# Side-chain swaps in a minibinder against TsaE

The target is the tRNA threonylcarbamoyladenosine biosynthesis protein TsaE from Sneathiella.

Target sequence: MAHPAIFRCRAASLGDTASIAARLADLLKPGDVIALGGTLGAGKTAFARAVIRHLAREEIDVPSPTYNLLLTYDFDDYCLYHYDLYRLESPEEALELDIDEAFDQGVSLIEWPDRLGRYLPENHLLVEITAEKDGAGARVFTFSGDERWRARLRPLMEVGDA

Starting binder: SEERRRKYRVRMERFKRQFAAFFRRKAFWMRIAAVAPGEERREIIEEYRRIGAHYERQYRIILAKR

Structure prediction before any mutation:
Amino acid sequence: MAHPAIFRCRAASLGDTASIAARLADLLKPGDVIALGGTLGAGKTAFARAVIRHLAREEIDVPSPTYNLLLTYDFDDYCLYHYDLYRLESPEEALELDIDEAFDQGVSLIEWPDRLGRYLPENHLLVEITAEKDGAGARVFTFSGDERWRARLRPLMEVGDA
Amino acid sequence: SEERRRKYRVRMERFKRQFAAFFRRKAFWMRIAAVAPGEERREIIEEYRRIGAHYERQYRIILAKR
Repeated sequence: MAHPAIFRCRAASLGDTASIAARLADLLKPGDVIALGGTLGAGKTAFARAVIRHLAREEIDVPSPTYNLLLTYDFDDYCLYHYDLYRLESPEEALELDIDEAFDQGVSLIEWPDRLGRYLPENHLLVEITAEKDGAGARVFTFSGDERWRARLRPLMEVGDA
Repeated sequence: SEERRRKYRVRMERFKRQFAAFFRRKAFWMRIAAVAPGEERREIIEEYRRIGAHYERQYRIILAKR
């Protein structure tokens, strides 16, 4: 079942993207699944890195999980699971990537979430990132999810100018 | 405390699974690097090294929380 859009916001720069990422990161809780949508090059990895660096409270190196499919980050309150499923060949392969633990107890950031098929939890938050055609590198972030996500994201929706 | 020791064991067990999975994929990494053009090959090898360093960092973080 497709979830309706909750809201959209615009990032004119990487700094704006980092601000959006930090604000979302502060709202994350164990069990959360964040699906990152958008075409190749839309900014999914940059957004995921910004979330991870904010949670780490420093500018750590965040490798791409493109070939490894999964990288994990041990934080005080939960383990963060950063997936890039572009190279996943079937949804069943995800069963070997700890998705049961990740979706139960961790926080998941999932690039290319459609590759999970039926294994993608219906209660995920979808963050779609699209480039503005006339925006000179600007990005639009569209957040979609159920009513629990709408309530959770209220502080982000009340953002002043970035 | 008992809670700290339990959390440590869970974290360390998770790390071992993730590192083992990464190690099992070493042959895959070598295969894709072997057939890649020179510049792409270098990027693949460097990414492999970065992931290794990532797991070394995670190990140190877990030990510090012992």

All structures and binding effects here are model predictions, and experiments might show otherwise.

## Arg17Glu

Arg17, on the binder's first helix, forms salt bridges with the target's Asp98 and Glu101. How does a variant with glutamate here compare with the starting design, the first baseline?

Result: It ranks far lower. Glu17 has no lasting contact with the target, and the binder's Arg14 also loses its bridge to Glu101. The acidic patch probably repels the new carboxylate where it attracted the arginine.

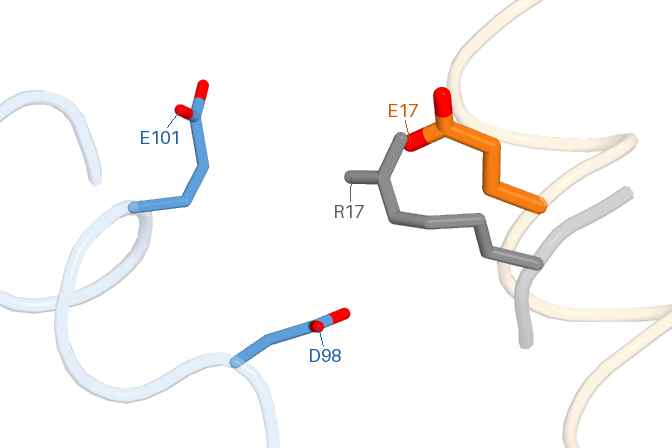
Arg17Glu beside target Asp98 and Glu101, with the old side chain gray, the new one orange and target residues blue. Throughout, dashed lines are the polar contacts of just the one model drawn; the discussion ignores those that don't recur across predictions.

## Arg50Asn

On the binder's second helix, Arg50 bridges to target Asp61, hydrogen bonds to the Val62 backbone and rests on Pro63, but lies near the target's positive Arg49. Does a neutral asparagine serve better?

Result: The variant ranks lower. Of those contacts, Asn50 keeps only Pro63. The salt bridge and backbone bond appear to be worth more than relief from the like charge.

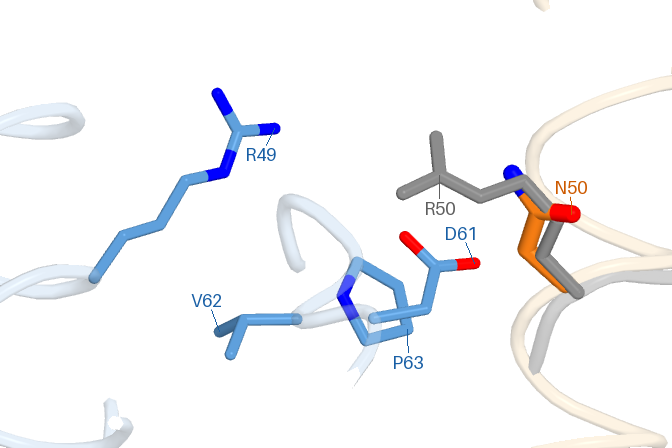
Arg50Asn with target Arg49, Asp61, Val62 and Pro63.

## Gln18Asp, Arg25Asn and Phe28Ile

The binder's Gln18 touches target Thr72 and hydrogen bonds to Asp98. Its Arg25 bonds to the backbone of target Tyr67, a residue that binder Phe28 also leans on. What follows from swapping all three?

Result: The design ranks far lower. Asp18 bonds to Thr72 but brings a negative charge near Asp98, Asn25 only grazes target Asn68, and Ile28 has no stable partner. Repulsion and lost reach are both plausible causes, and this variant cannot separate them.

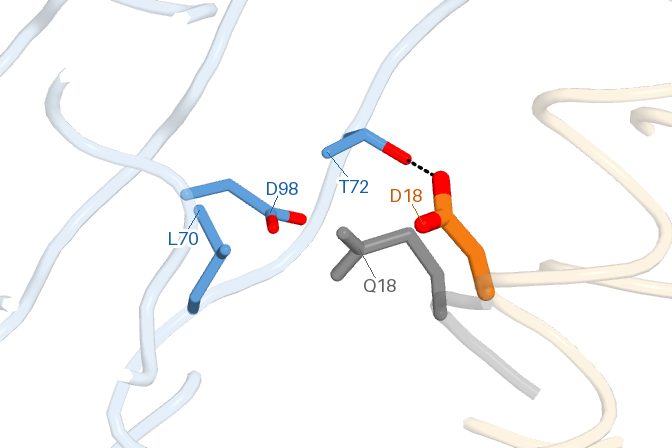
Gln18Asp with target Leu70, Thr72 and Asp98.

## Tyr55Phe

Binder Tyr55, in the second helix, lies against target Leu71. What does removing its hydroxyl do?

Result: This swap ranks higher and becomes the baseline. Phe55 makes no steady target contact in this model, so the contacts do not explain the gain. A less polar ring may suit the surroundings of Leu71, which it does touch in later models.

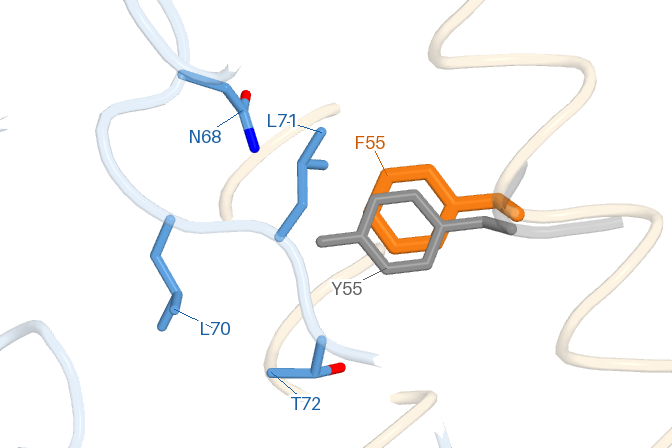
Tyr55Phe with target Asn68, Leu70, Leu71 and Thr72.

## Phe23Leu and His54Val

The binder's Phe23 has no regular contact with the target. Its His54 sits against target Pro63 and Tyr73 and bonds to the Thr72 backbone. How do smaller aliphatic residues fare?

Result: The pair ranks higher, and both swaps are carried forward. Leu23 still has no partner, while Val54 gives up the hydrogen bond and nestles among target Pro63, Leu71 and Tyr73. Valine plausibly suits this nonpolar patch, though neither swap can be credited alone.

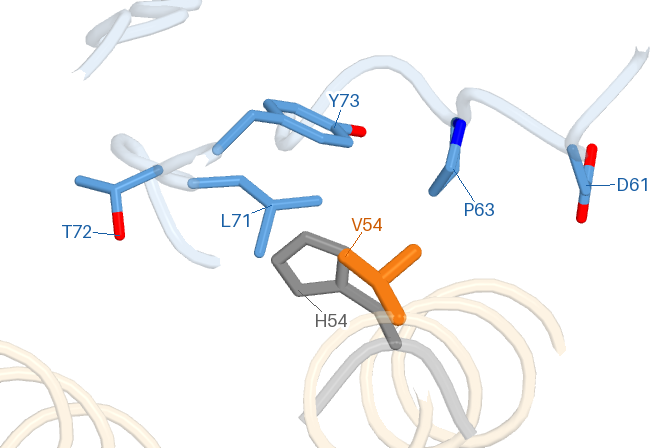
His54Val with target Asp61, Pro63, Leu71, Thr72 and Tyr73.

## Phe22Met, Glu47Ala and Leu63Glu

Binder Phe22 just brushes target Asn68. Binder Glu47 now lies along target Pro65, Thr66 and Tyr67, bonding to the backbone from Thr66 to Asn68, while binder Leu63 has no steady target contact. Do these swaps help or hurt?

Result: Together they rank higher, giving a new baseline. Met22 settles against Asn68, Ala47 and binder Glu43 touch Tyr67, and Glu63 stays off the interface. A flexible methionine and a small alanine may fit this target loop more easily, but the individual contributions are unknown.

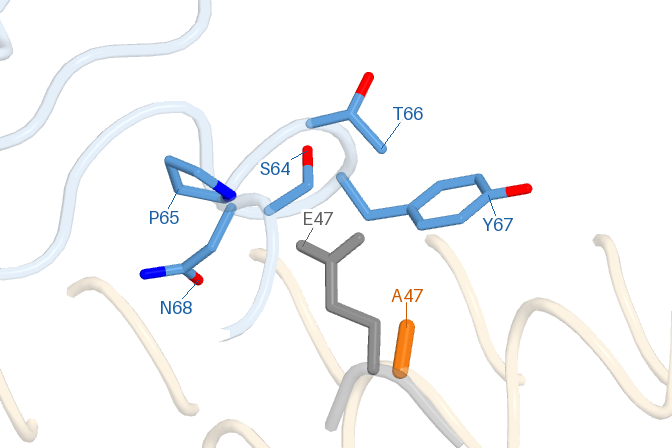
Glu47Ala with the target stretch from Ser64 to Asn68.

## Arg14His and Gln58Leu

Arg14, in the binder's first helix, bridges to target Asp74 and Glu101, touches Cys79 and bonds to Tyr81. Binder Gln58 rests on target Tyr73. Can histidine and leucine stand in?

Result: The variant ranks far lower. It cannot be placed reliably on the target, so its contacts are unknown. A short, mostly neutral histidine is unlikely to span both acids, although Leu58 may share the blame.

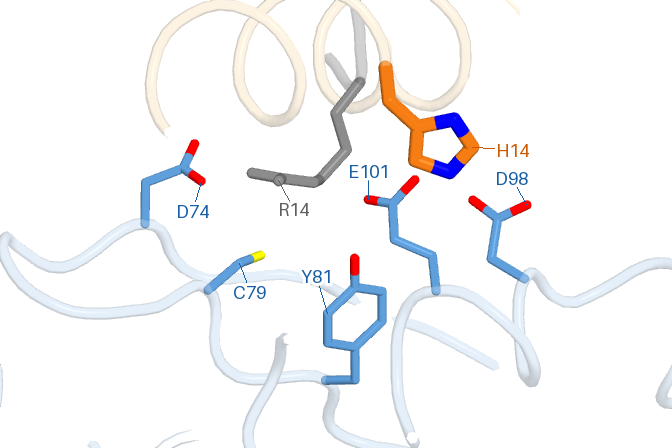
Arg14His, overlaid on the baseline pose, with target Asp74, Cys79, Tyr81, Asp98 and Glu101.

## Ile44Gln, Tyr48Ser and Phe55Asn

Along the binder's second helix, Ile44 touches target Tyr67, Tyr48 lies against and hydrogen bonds to target Tyr67 and Asn68, and Phe55 meets target Leu71. What if all three become smaller or more polar?

Result: This combination ranks far lower, with no dependable binding pose. Removing so much nonpolar surface probably weakens the predicted interface and may also loosen the binder's own helix packing.

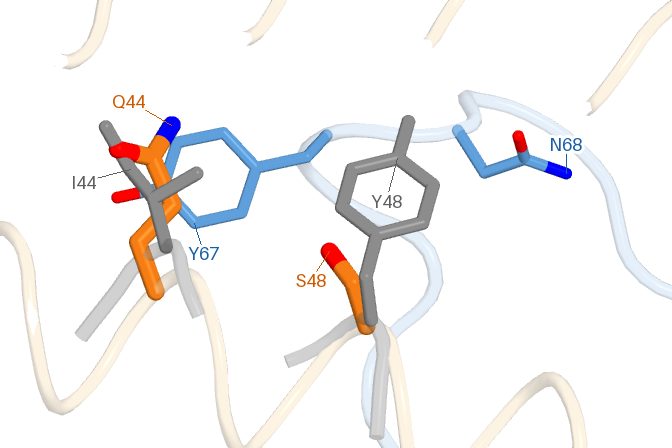
Tyr48Ser and Ile44Gln, overlaid on the baseline pose, with target Tyr67 and Asn68.

## Tyr48Asn and Arg50Tyr

Binder Tyr48 holds the target's Tyr67 and Asn68, while binder Arg50 pairs with target Asp61 and touches Pro63. Can gaining a ring at one position offset losing one at the other?

Result: No, the variant ranks far lower. Asn48 scarcely reaches Tyr67, and Tyr50 only skims Pro63, without the salt bridge. Each swap seems to loosen a separate attachment point, though their shares of the loss are unclear.

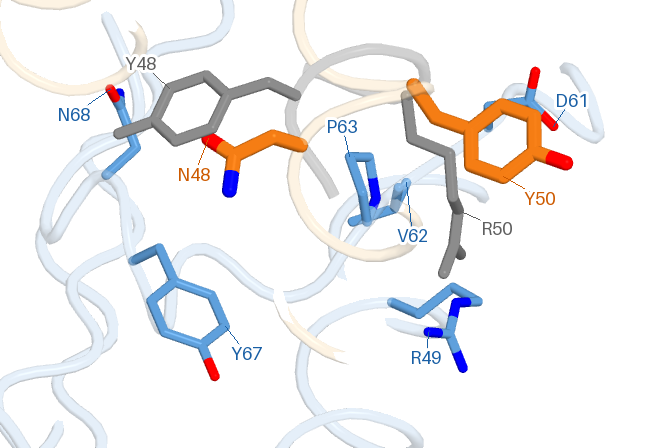
Arg50Tyr and Tyr48Asn with target Arg49, Asp61, Val62, Pro63, Tyr67 and Asn68.

## Arg14Lys, Arg25Val and Lys65Asp

The binder's Arg14 spans target Asp74 and Glu101, its Arg25 now lies on target Asn68, and its Lys65 pairs with target Asp76. What happens when the first charge is kept, the second removed and the third reversed?

Result: The design ranks lower. Lys14 retains target Glu101 and Tyr81 but loses Asp74 and Cys79. Val25 makes only glancing contact with target Tyr67 and Asn68, and Asp65 loses the bridge. Poorer pairing with the target's acids is a likely cause, and the valine may contribute.

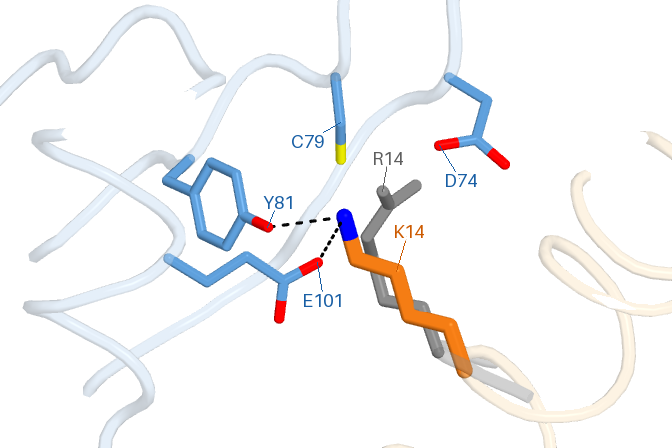
Arg14Lys with target Asp74, Cys79, Tyr81 and Glu101.

## Arg25Gln, Pro37Asp and Val54His

Binder Arg25 touches target Asn68, and Pro37, in the binder's loop, has no target partner. Binder Val54 sits among target Pro63, Leu71 and Tyr73. Where does this variant, which restores histidine, rank?

Result: It ranks about level with the baseline, which stays. Gln25 keeps Asn68 and bonds to the target's Tyr67 backbone. His54 keeps valine's neighbors and bonds to the target's Thr72 backbone. Both positions seem to accept residues that preserve the packing, though opposing effects could cancel. This also cautions against crediting the earlier gain to valine alone.

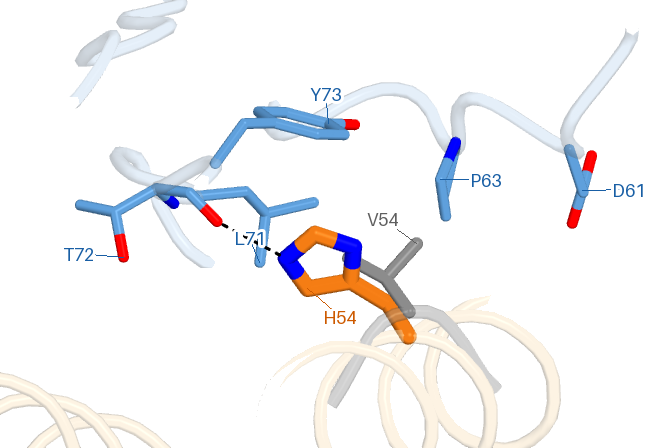
Val54His with target Asp61, Pro63, Leu71, Thr72 and Tyr73.

## Ile44Trp

Binder Ile44 rests against target Tyr67. Does a large aromatic side chain make more of that contact?

Result: Tryptophan ranks lower. It still touches Tyr67, but binder Glu43 no longer lies against that residue, and binder Met22 leaves target Asn68. Despite new contacts elsewhere, the added bulk probably disturbs the fit around this loop.

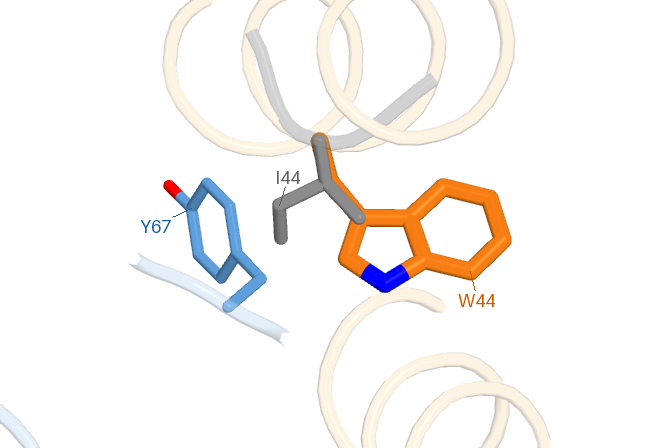
Ile44Trp with target Tyr67.

## Tyr48Phe and Gln58Glu

Binder Tyr48 both touches and hydrogen bonds to target Tyr67 and Asn68, and binder Gln58 lies on target Tyr73. What comes of removing the hydroxyl and adding a charge?

Result: The ranking is about unchanged, and the baseline stands. Phe48 stays on Tyr67 without the hydrogen bonds, while Glu58 keeps Tyr73 and bonds to the target's Asp74 backbone. Set beside the serine and asparagine variants, this suggests that the ring matters more than the hydroxyl, although all three carry other swaps.

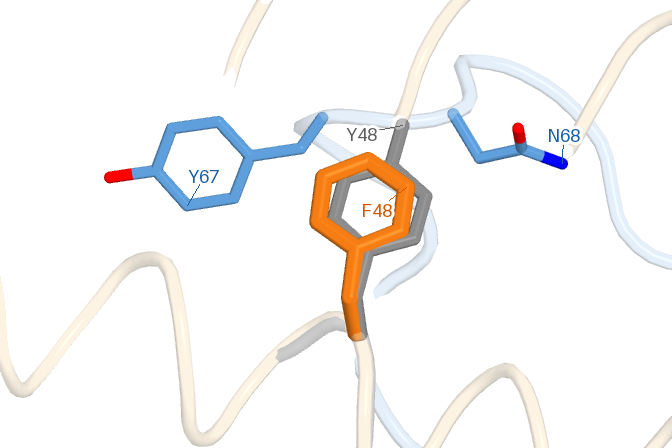
Tyr48Phe with target Tyr67 and Asn68.

## Trp29Tyr, Arg50Glu and Phe55Tyr

Trp29, in the binder's first helix, touches target Tyr67 and Arg87 and bonds to the Tyr67 backbone. Binder Arg50 bridges to target Asp61 near Arg49, and binder Phe55 meets target Leu71. How do two ring swaps and a charge reversal fare?

Result: They rank lower. Tyr29 keeps only its packing with Tyr67, and Glu50 touches target Pro63 but forms no bridge to Arg49. Tyr55 keeps Leu71 and bonds to target Asn68, while binder Tyr48 loses its hydrogen bonds. The drop agrees with the earlier single swaps favoring Arg50 and Phe55, leaving the cost of Tyr29 uncertain.

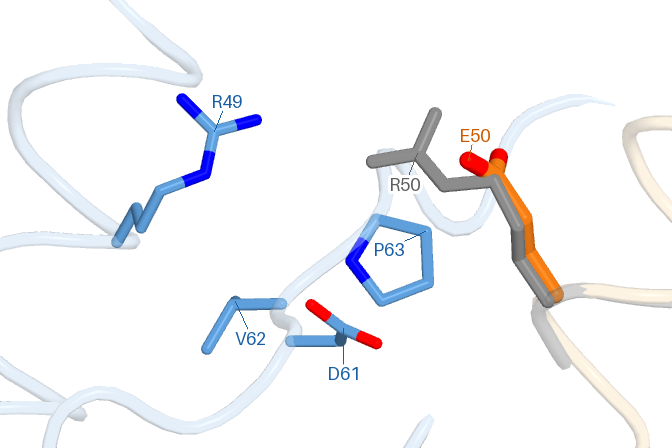
Arg50Glu with target Arg49, Asp61, Val62 and Pro63.

## Arg25Gly

Arg25, within the binder's first helix, lies against target Asn68 and forms no salt bridge with the target. Is its side chain dispensable?

Result: Glycine ranks far lower. It hardly meets target Tyr67, and packing is lost between binder Trp29 and target Arg87 and between binder Glu43 and Tyr67. Glycine both removes contact surface and tends to destabilize helices. Since the glutamine variant holds level, these effects probably matter more than charge.

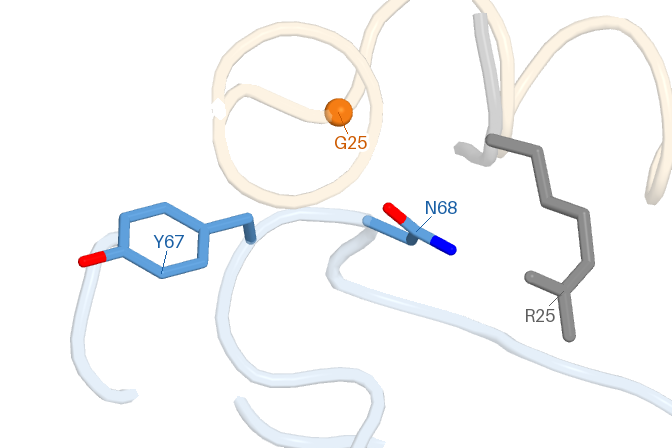
Arg25Gly with target Tyr67 and Asn68, the old binder overlaid on the new pose.

## Ala47Thr and Arg57Glu

In the binder's second helix, Ala47 touches target Tyr67, while Arg57 bridges to target Glu58 and rests on Ile60. What do a slightly larger residue and a reversed charge do?

Result: The variant ranks about the same and is not carried forward. Thr47 touches target Thr66 as well as Tyr67, and Glu57 faces the like charge of Glu58. Either that bridge matters little, or new contacts make up for its loss.

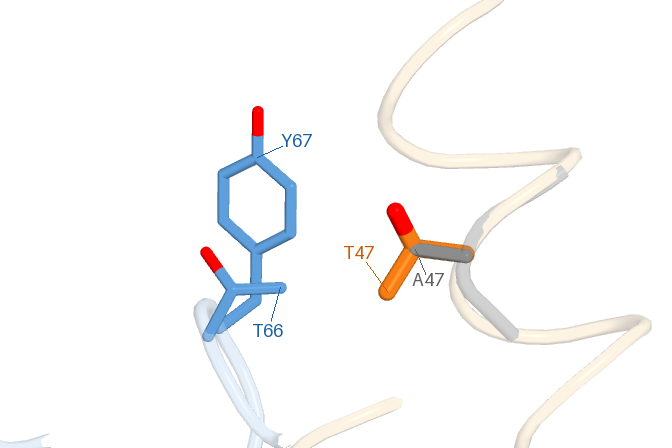
Ala47Thr with target Thr66 and Tyr67.

## The final design

The best design carries Phe22Met, Phe23Leu, Glu47Ala, His54Val, Tyr55Phe and Leu63Glu. It ranks far higher than the start, and its interface is predicted with confidence.

Final binder: SEERRRKYRVRMERFKRQFAAMLRRKAFWMRIAAVAPGEERREIIEAYRRIGAVFERQYRIIEAKR

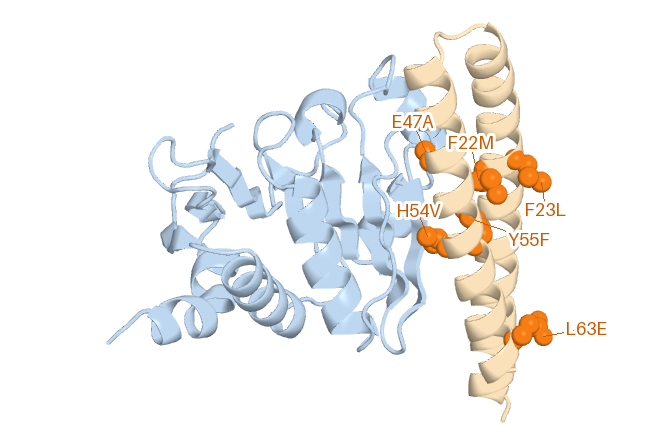
The whole final complex, with the target pale blue, the binder pale orange and side chains that differ from the start as orange spheres.

## What this target wants from a binder

The predictions favor long, positive side chains facing the target's acids: binder Arg17 at Asp98 and Glu101, binder Arg50 at Asp61 and, judging from combined swaps, binder Arg14 at Asp74 and Glu101.

Around target Tyr67 and Asn68, they favor a long side chain at binder position 25, isoleucine over tryptophan at 44 and probably an aromatic ring at 48. The binder's Met22, Trp29 and small Ala47 complete that surface. Near target Pro63, Leu71 and Tyr73, phenylalanine is preferred to tyrosine at binder position 55, while either valine or histidine appears workable at 54.

The clearest things to avoid in the binder are an acid at 17, glycine at 25, extra bulk at 44 and loss of the positive charge at 50. Combined swaps also argue against acids at 18 and 65, and against small polar residues at 48 and 55.